# Mutants of a minibinder against glycine cleavage system H protein

The target is the glycine cleavage system H protein of Devosia aurantiaca.

Target sequence: MTTKFTQDHEYIRIEGSTGIVGITNYAQEQLGDIVFVELPAVGTVLKKGDEAAVVESVKAASEIYAPVSGEVVEVNSLLTDAPGTLNSDAENTGWMFKIAISEASEIEKLLDADGYAELTL

Starting binder sequence: SIEAEAARLVGELRKQRTLADGKRKAAEIFEVLRLHLVRKLAEIAEEAVRDGLTPAEVKRKEKAVVALHRRLRRFVQGAKNQLLARIRRQQ

In silico complex, binder last:
């Protein structure tokens, strides 16, 4: 189980060839109260860096970018009805979508936990 | 009403001719919707103090405002997605 991070405060937790994508606890703290989430459609083929989802708080809207290339295989529909789940538990029950990873080499270019921790100082 | 304004702005969005202009116009509309949400939430907070609303009454009013916002936000997002897909097909 490996978790990698982007500079835009997304995480990807690797389970075999599947990545579980969401936003970090730091990101939800910076956003404040989240009122809207738009998730990708299952079956969407993404390239690394594509807009995959949207999270909106009372302060701002933030695009969520695909951390790696792949196909969306599952979305967390709880977030559509209860977007505040991102505030209470972004890194566990607040996962956003799962991607079937198509370019495994892209994972090693992501930040590890230490690199991400330095970004948030 | 914010519904009528959103419909009008989506009409303007649909006239955009490039990916860049479409994205820029959509962002402007999202900001209009967000500022409306902020104003409505502030109005509820003022009413709560003025009229002594209970926490349950405040929460109910906030939920209604957020629900309208989410519906309109989704409406504009759908229009943006359709526009960008159309422009991409023409390239």
């Amino acid at each position: 189980m490996t978790t990698k991070f982007t500079q835009d405060h997304e995480y990807i937790r690797i389970e075999g060839s599947t990545g579980i994508v969401g936003i970090t606890n730091y990101a939800q703290e910076q956003l404040g109260d989240i009122v809207f989430v738009e998730l990708p459609a299952v079956g969407t083929v993404l390239k690394k860096g594509d807009e995959a989802a949207v999270v909106e708080s009372v302060k701002a809207a933030s695009e969520i970018y695909a951390p790696v290339s792949g196909e969306v295989v599952e979305v967390n529909s709880l977030l559509t009805d209860a977007p505040g789940t991102l505030n209470s538990d972004a890194e566990n029950t607040g996962w956003m979508f799962k991607i079937a990873i198509s370019e495994a080499s892209e994972i090693e270019k992501l930040l590890d936990a230490d690199g991400y921790a330095e970004l948030t100082l | 009403s914010i519904e009528a304004e959103a419909a009008r702005l989506v009409g303007e969005l649909r006239k955009q001719r490039t990916l860049a202009d479409g994205k820029r116009k959509a962002a402007e509309i999202f900001e209009v919707l967000r500022l409306h949400l902020v104003r409505k939430l502030a109005e509820i907070a003022e009413e709560a103090v003025r009229d002594g609303l209970t926490p349950a009454e405040v929460k109910r009013k906030e939920k209604a405002v957020v629900a309208l916002h989410r519906r309109l936000r989704r409406f504009v997002q759908g229009a943006k997605n359709q526009l960008l897909a159309r422009i991409r097909r023409q390239q």

Every structure and binding outcome described here is a computational prediction, and none comes from an assay.

## Positions around the binding face

Carrying D51E, the binder is predicted to bind about as well as the starting design, which remains the working design. Position 51, in binder helix 2, makes no lasting contact with the target as aspartate or glutamate. The mutation keeps the negative charge and adds only a methylene group.

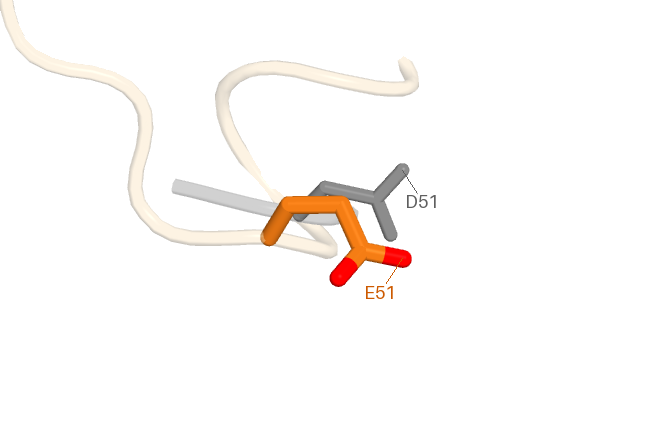
Binder mutation D51E, with the old side chain gray and the new one orange; target residues, blue in these close-ups, are too distant to be drawn here. Dashes in these pictures mark polar contacts in a single prediction; the discussion ignores those that don't recur across predictions.

The predicted effect of K23R with A27K is positive, and this mutant becomes the working design. Both sites lie in binder helix 2. Position 23 stays clear of the target, but where A27 had no steady partner, K27 packs against target E63 and forms a salt bridge with it. In helix 3, binder R73 gains a salt bridge and Q77 a hydrogen bond, both to target E38. Better pairing with the target's acidic side chains is a plausible cause, although neither mutation is tested alone.

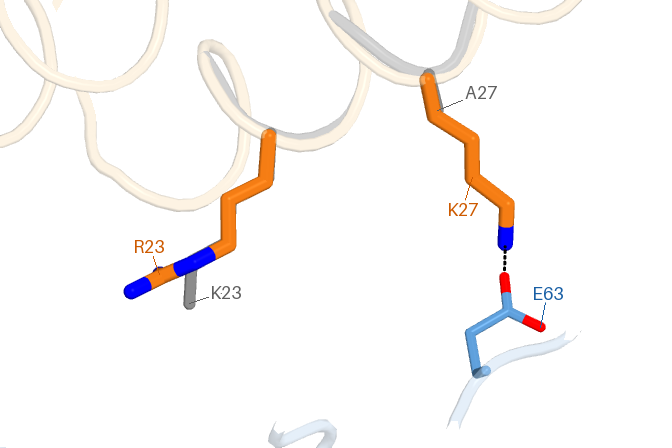
A27K and K23R with target E63, the old binder laid onto the new pose.

The binder is next altered by R86K. Its modelled grip is essentially unchanged, and the mutation is not kept. This helix 3 position holds no steady contact with the target before or after, and it stays positively charged.

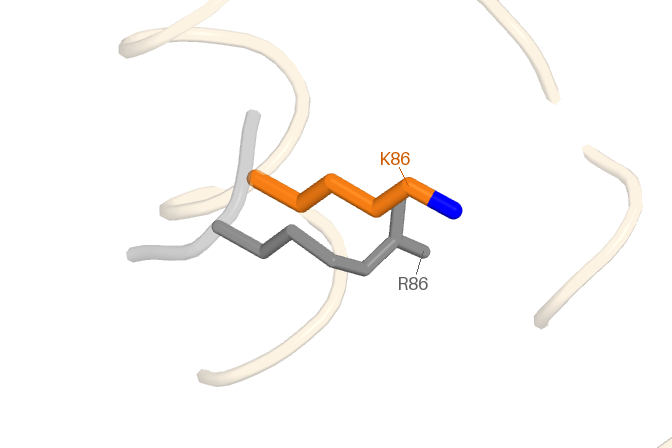
R86K, with no target residue near enough to be drawn.

For R74K, the prediction is weaker binding, so R74 stays. In binder helix 3, the arginine only grazes target F36 and T80, and the lysine grazes F36 alone. The clearer changes are elsewhere: binder K27 loses its salt bridge to target E63, and binder R73 and Q77 lose their bonds to target E38. The effect appears indirect, and the local contacts do not show how it arises.

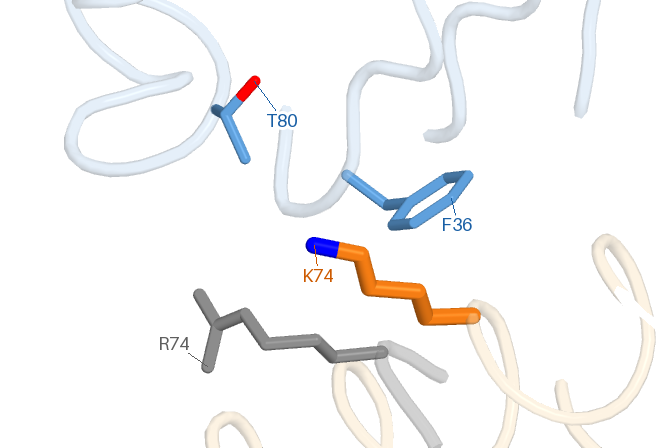
R74K beside target F36 and T80.

## Helices 2 and 3 at target F36 and the V58–A60 loop

The R34E/R73M mutant is modelled as a severely compromised binder and is discarded. No reliable pose emerges for it. In the working design, binder R34 lies against target E56, K59 and A60 and hydrogen-bonds to the backbone of target V58 and K59. Binder R73 rests on target F36 and forms salt bridges with target E38 and E56. Glutamate would bring a like charge toward E56, and methionine cannot form salt bridges, so either mutation could be responsible.

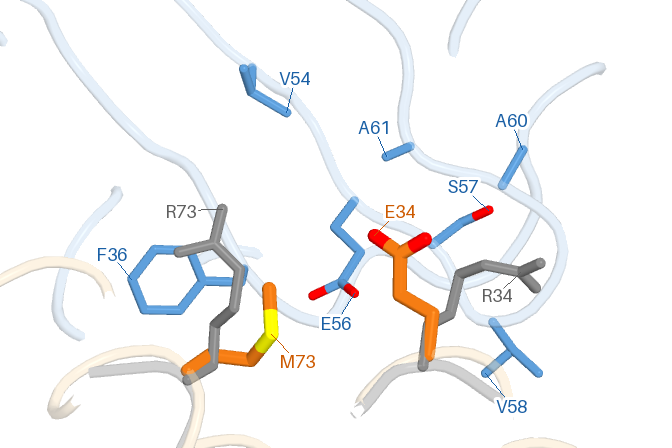
R34E and R73M laid onto the earlier design's pose, with target F36, V54, E56, S57, V58, A60 and A61.

Relative to the working design, R70K makes a far better predicted binder, and it is carried forward. In binder helix 3, R70 packed against target V35 and P83 and hydrogen-bonded to the backbone of target V35 and T80. K70 instead lays its chain on target F36, and the pose shifts.

Binder R34 now bonds to the backbone of target S57 in place of K59 and also packs against target A61. Binder V38 replaces L41 against target V58, and the salt bridge from binder K27 to target E63 disappears. The gain therefore seems to come from a better seating of the whole binder, worth more than the polar contacts given up.

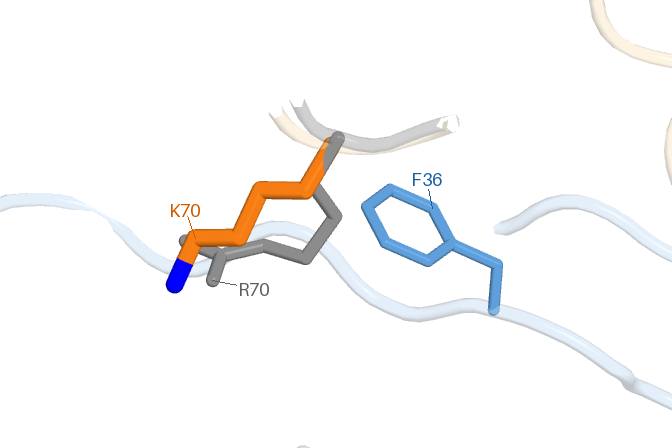
R70K with target F36, the old binder laid onto the new pose.

Carrying F30V and L37V, the binder is expected to bind far more weakly, and the pair is dropped. Both mutations shrink hydrophobic side chains in binder helix 2. F30 only brushed target E56, and V30 brushes E56 and A61. L37 packed on target F36, whereas V37 meets target V58. The pose shifts, and binder R34 loses target E56, S57 and A61 while regaining the backbone of target K59. Lost packing on F36 may contribute, but the two mutations are not separated.

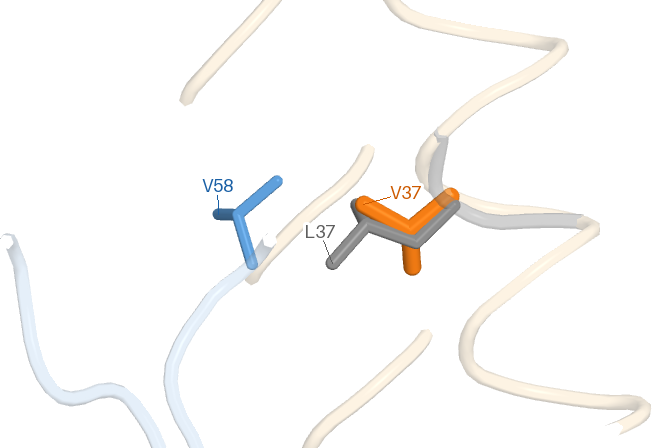
L37V with target V58, the old binder laid onto the new pose.

The computed effect of R34K with V66E is strongly negative, and neither is kept. The mutant has no dependable pose. Binder R34 had packed against target E56, A60 and A61 and bonded to the backbone of target S57 and V58, while binder V66, in helix 3, packed on target F36. Lysine offers fewer hydrogen-bond donors than arginine, and glutamate places a charge against an aromatic ring. Either could disturb the fit.

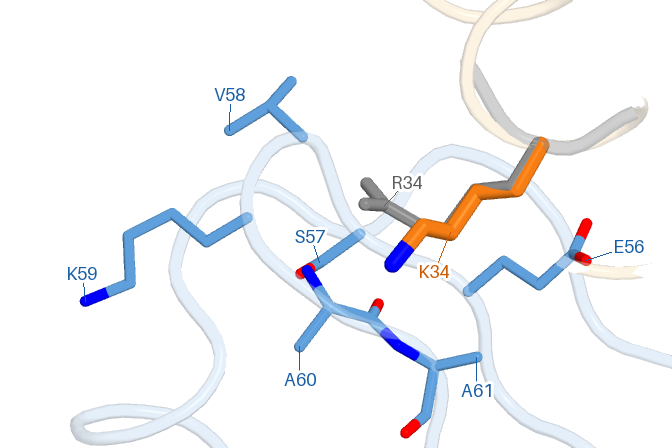
R34K laid onto the earlier design's pose, with target E56, S57, V58, K59, A60 and A61.

## Around binder H36 and H69

The binder is altered by L68K. Its predicted grip is greatly loosened, and L68 is retained. The mutant cannot be placed on the target with confidence, although L68, in helix 3, has no steady contact there. The interface does not explain this result. One possibility is that the leucine supports the binder's own helical packing, which a charged side chain would upset.

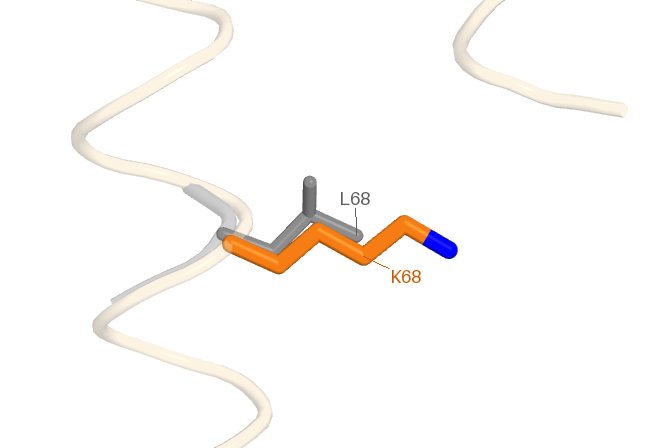
L68K laid onto the earlier design's pose, with no target residue within drawing distance.

For H36R, the prediction is much weaker binding, and the working design stands. Neither side chain at this helix 2 position engages the target steadily, yet the pose shifts. Binder R34 loses target S57 and A61, and binder V38 leaves target V58. Contacts from before R70K return: binder K27 with target E63, R34 with the target K59 backbone, and L41 with target V58. The binder appears to slip toward its earlier seating, for reasons the contacts do not reveal.

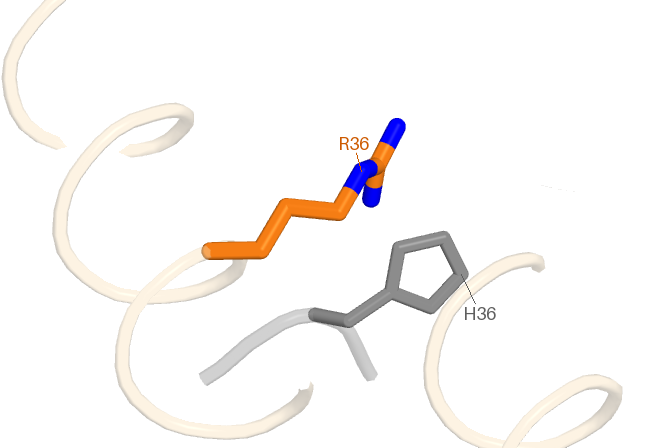
H36R, with no target residue close enough to appear.

The H69F/R73N mutant behaves in the model as a badly weakened binder and is set aside. It yields no trustworthy pose. Binder H69 and R73, a turn apart on helix 3, each combine packing on target F36 with a polar bond to target E56. R73 also packs on target V54 and pairs with target E38. Phenylalanine keeps a ring but cannot donate a hydrogen bond, and asparagine is short and uncharged, so both mutations probably serve the acidic residues poorly.

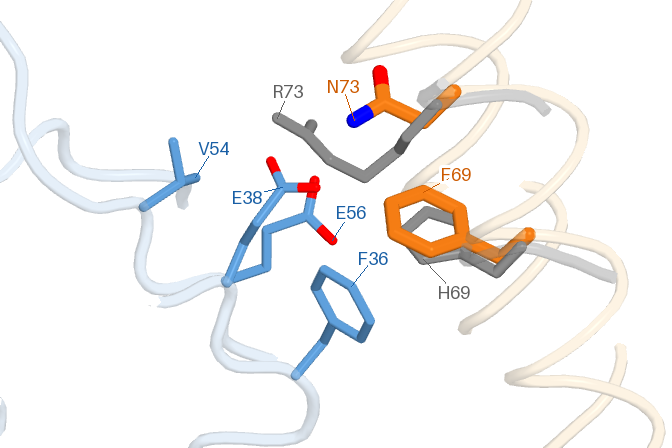
R73N and H69F laid onto the earlier design's pose, with target F36, E38, V54 and E56.

Relative to the working design, H69V gives a far poorer predicted binder and is not adopted. This single mutation is enough to leave the pose unresolved. Valine has neither the ring that binder H69 sets against target F36 nor a donor for target E56. Together with the preceding mutant, this suggests that hydrophobic character alone is insufficient at position 69.

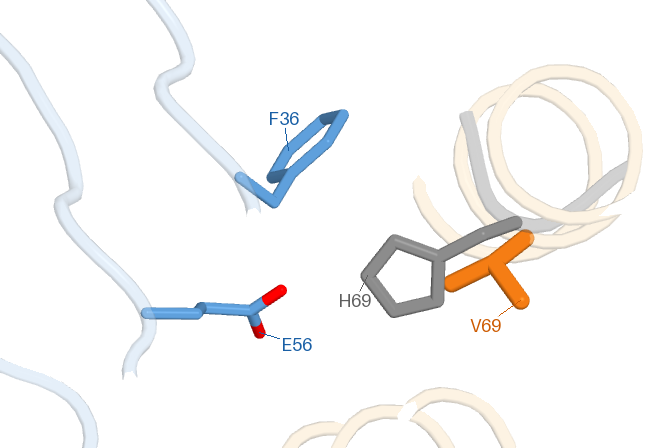
H69V laid onto the earlier design's pose, with target F36 and E56.

## Binder R34 and the middle of helix 3

Carrying R34N, the binder is expected to bind much more weakly, so the arginine stays. Binder N34 hydrogen-bonds to target E56 and the S57 backbone and still packs against target A60. It lacks the arginine's bond to the target V58 backbone and its packing on target A61. A new salt bridge from binder K80 to target E51 does not compensate. The short, neutral amide seems unable to span the loop as arginine does.

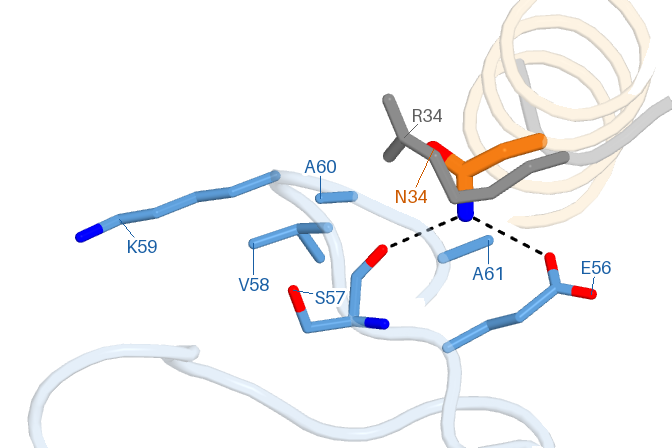
R34N with target E56, S57, V58, K59, A60 and A61.

The modelled effect of K59E with R73E is strongly negative, and both are rejected. No convincing pose is found. Each mutation reverses a positive charge on binder helix 3, where K59 lightly touched target D81 and R73 formed salt bridges with target E38 and E56. Repulsion from these carboxylates is a likely cause. R73 had the more extensive contacts, but this mutant cannot apportion the loss.

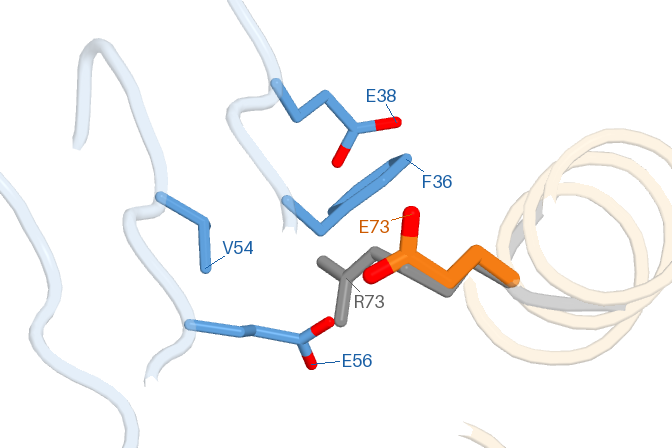
R73E laid onto the earlier design's pose, with target F36, E38, V54 and E56.

The binder is altered by K70I. Its computed grip is much loosened, and K70 is kept. Binder I70 packs on target V35 instead of F36, and the pose shifts. Binder R74 moves onto F36, but binder R34 loses target S57 and A61, and binder V38 loses target V58. The older links from binder K27 to target E63 and from R34 to the target K59 backbone reappear.

Arginine and isoleucine at position 70 thus both contact target V35, and both are predicted to bind less well than lysine. Neither charge nor hydrophobicity alone accounts for that order, which suggests that lysine's slender, unbranched chain suits the space beside target F36.

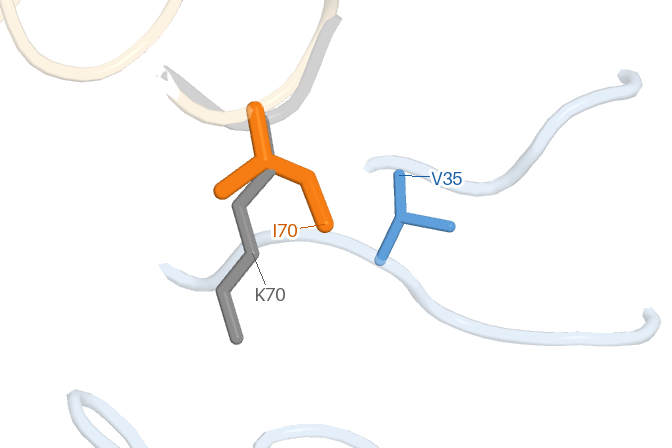
K70I with target V35, the old binder laid onto the new pose.

For R34A with R73A, the prediction is far weaker binding, and the pair is discarded. The model finds no secure placement. Alanine removes the side chain that binder R34 extends along the target loop and the one that binder R73 sets against target F36, E38, V54 and E56. No negative charge is introduced, so simply losing these arginines appears sufficient, although their separate shares are not resolved.

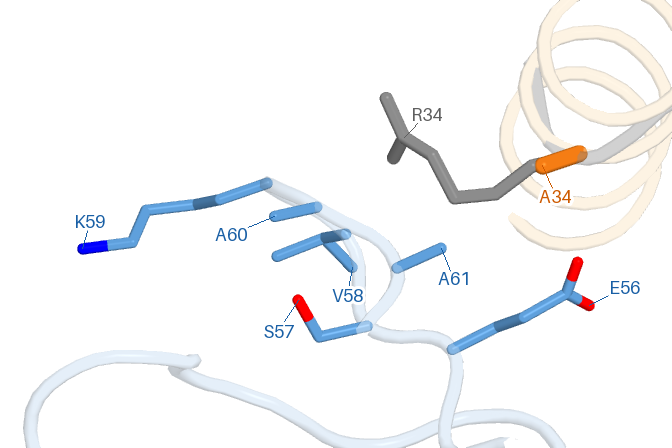
R34A laid onto the earlier design's pose, with target E56, S57, V58, K59, A60 and A61.

The single mutant R34K is modelled as a much weaker binder and is not carried forward. Binder K34 keeps only the packing against target E56, losing the backbone bonds to target S57 and V58 and the contacts with target A60 and A61. Positive charge is evidently not enough. The site seems to need arginine's flat guanidinium group, which can donate hydrogen bonds in several directions. R34K therefore causes a large predicted loss even without V66E.

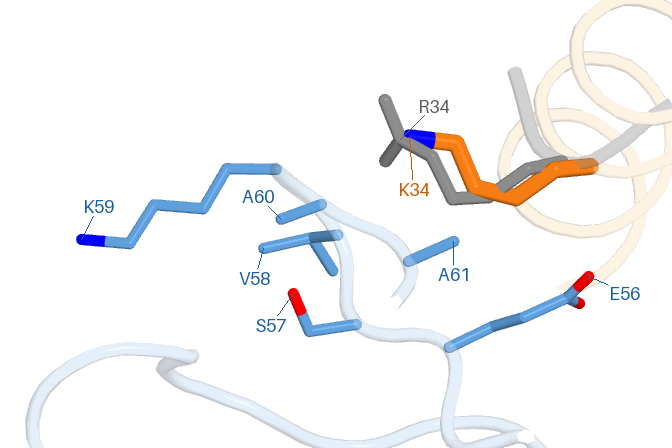
R34K with target E56, S57, V58, K59, A60 and A61.

## Facing target E63 and E38

Relative to the working design, F30R makes a poorer predicted binder, and F30 remains. The phenylalanine only skimmed target E56, whereas binder R30 packs on target V54 and A61 and forms a salt bridge with target E63. The pose shifts, however. Binder K27 returns to E63 and L41 to target V58, displacing V38, while binder R34 gives up target S57 and A61 for the K59 backbone. The new contacts appear to be worth less than the seating they disturb.

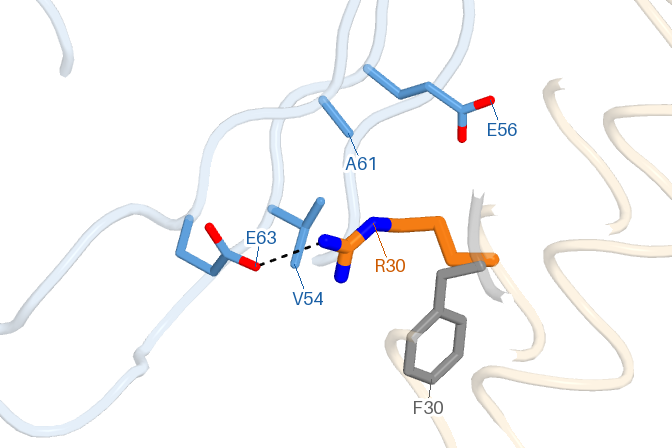
F30R with target V54, E56, A61 and E63.

Carrying Q77R and A85D, the binder is predicted to bind more strongly, and this mutant becomes the working design. Both sites are in binder helix 3. Q77 by now has no steady contact, whereas the longer, charged R77 forms a salt bridge with target E38, which binder R73 also engages. Position 85 stays off the target as alanine or aspartate. The added salt bridge is the likelier explanation, but neither mutation is tested separately.

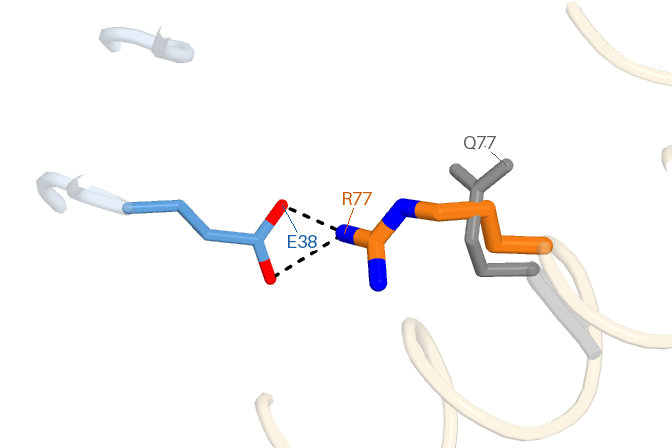
Q77R with target E38.

## The complete interface

The best design overall carries K23R, A27K, R70K, Q77R and A85D. It is predicted to bind far better than the starting design, and its interface is modelled with confidence.

Final binder sequence: SIEAEAARLVGELRKQRTLADGRRKAKEIFEVLRLHLVRKLAEIAEEAVRDGLTPAEVKRKEKAVVALHKRLRRFVRGAKNQLLDRIRRQQ

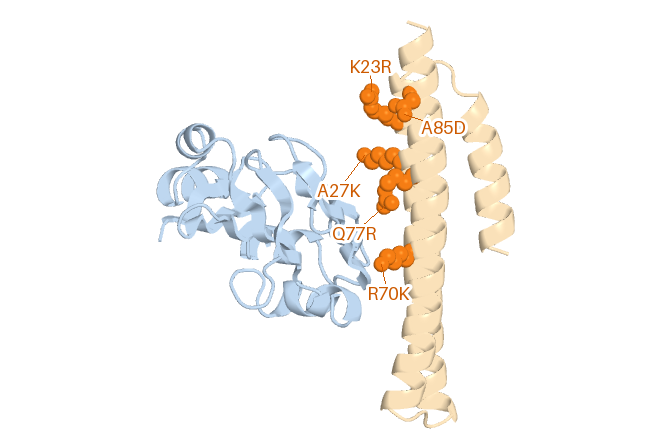
The whole final complex, with the target pale blue, the binder pale orange and the side chains that differ from the start shown as orange spheres.

The predictions favor a binder that surrounds target F36 with nonpolar surface. Binder L37 and V66, the ring of H69 and the chains of K70 and R73 all pack there, while binder L41 covers target V35 and binder V38 covers target V58. At position 70, lysine is preferred to both arginine and isoleucine.

Beside this patch, the target's acidic residues call for hydrogen-bond donors and positive charge. Binder H69 bonds to target E56, R73 bridges E56 and E38, and R77 adds to the pairing with E38. Binder K59 also reaches the backbone of target D81. Position 73 is only ever changed alongside another site, but every such mutant loses its pose. At position 34, the predictions favor arginine specifically, packed against target E56, A60 and A61 and bonded to the backbone of target S57 and V58. Neither lysine nor asparagine substitutes for it.

The predictions argue against acidic side chains facing target E38 and E56, against purely hydrophobic replacements for binder H69, and against gaining a salt bridge to target E63 at the expense of the binder's seating. Conservative changes at binder positions 51 and 86 are tolerated. L68K, H36R and R74K all weaken predicted binding, however, so a position with little or no target contact cannot be assumed free to change.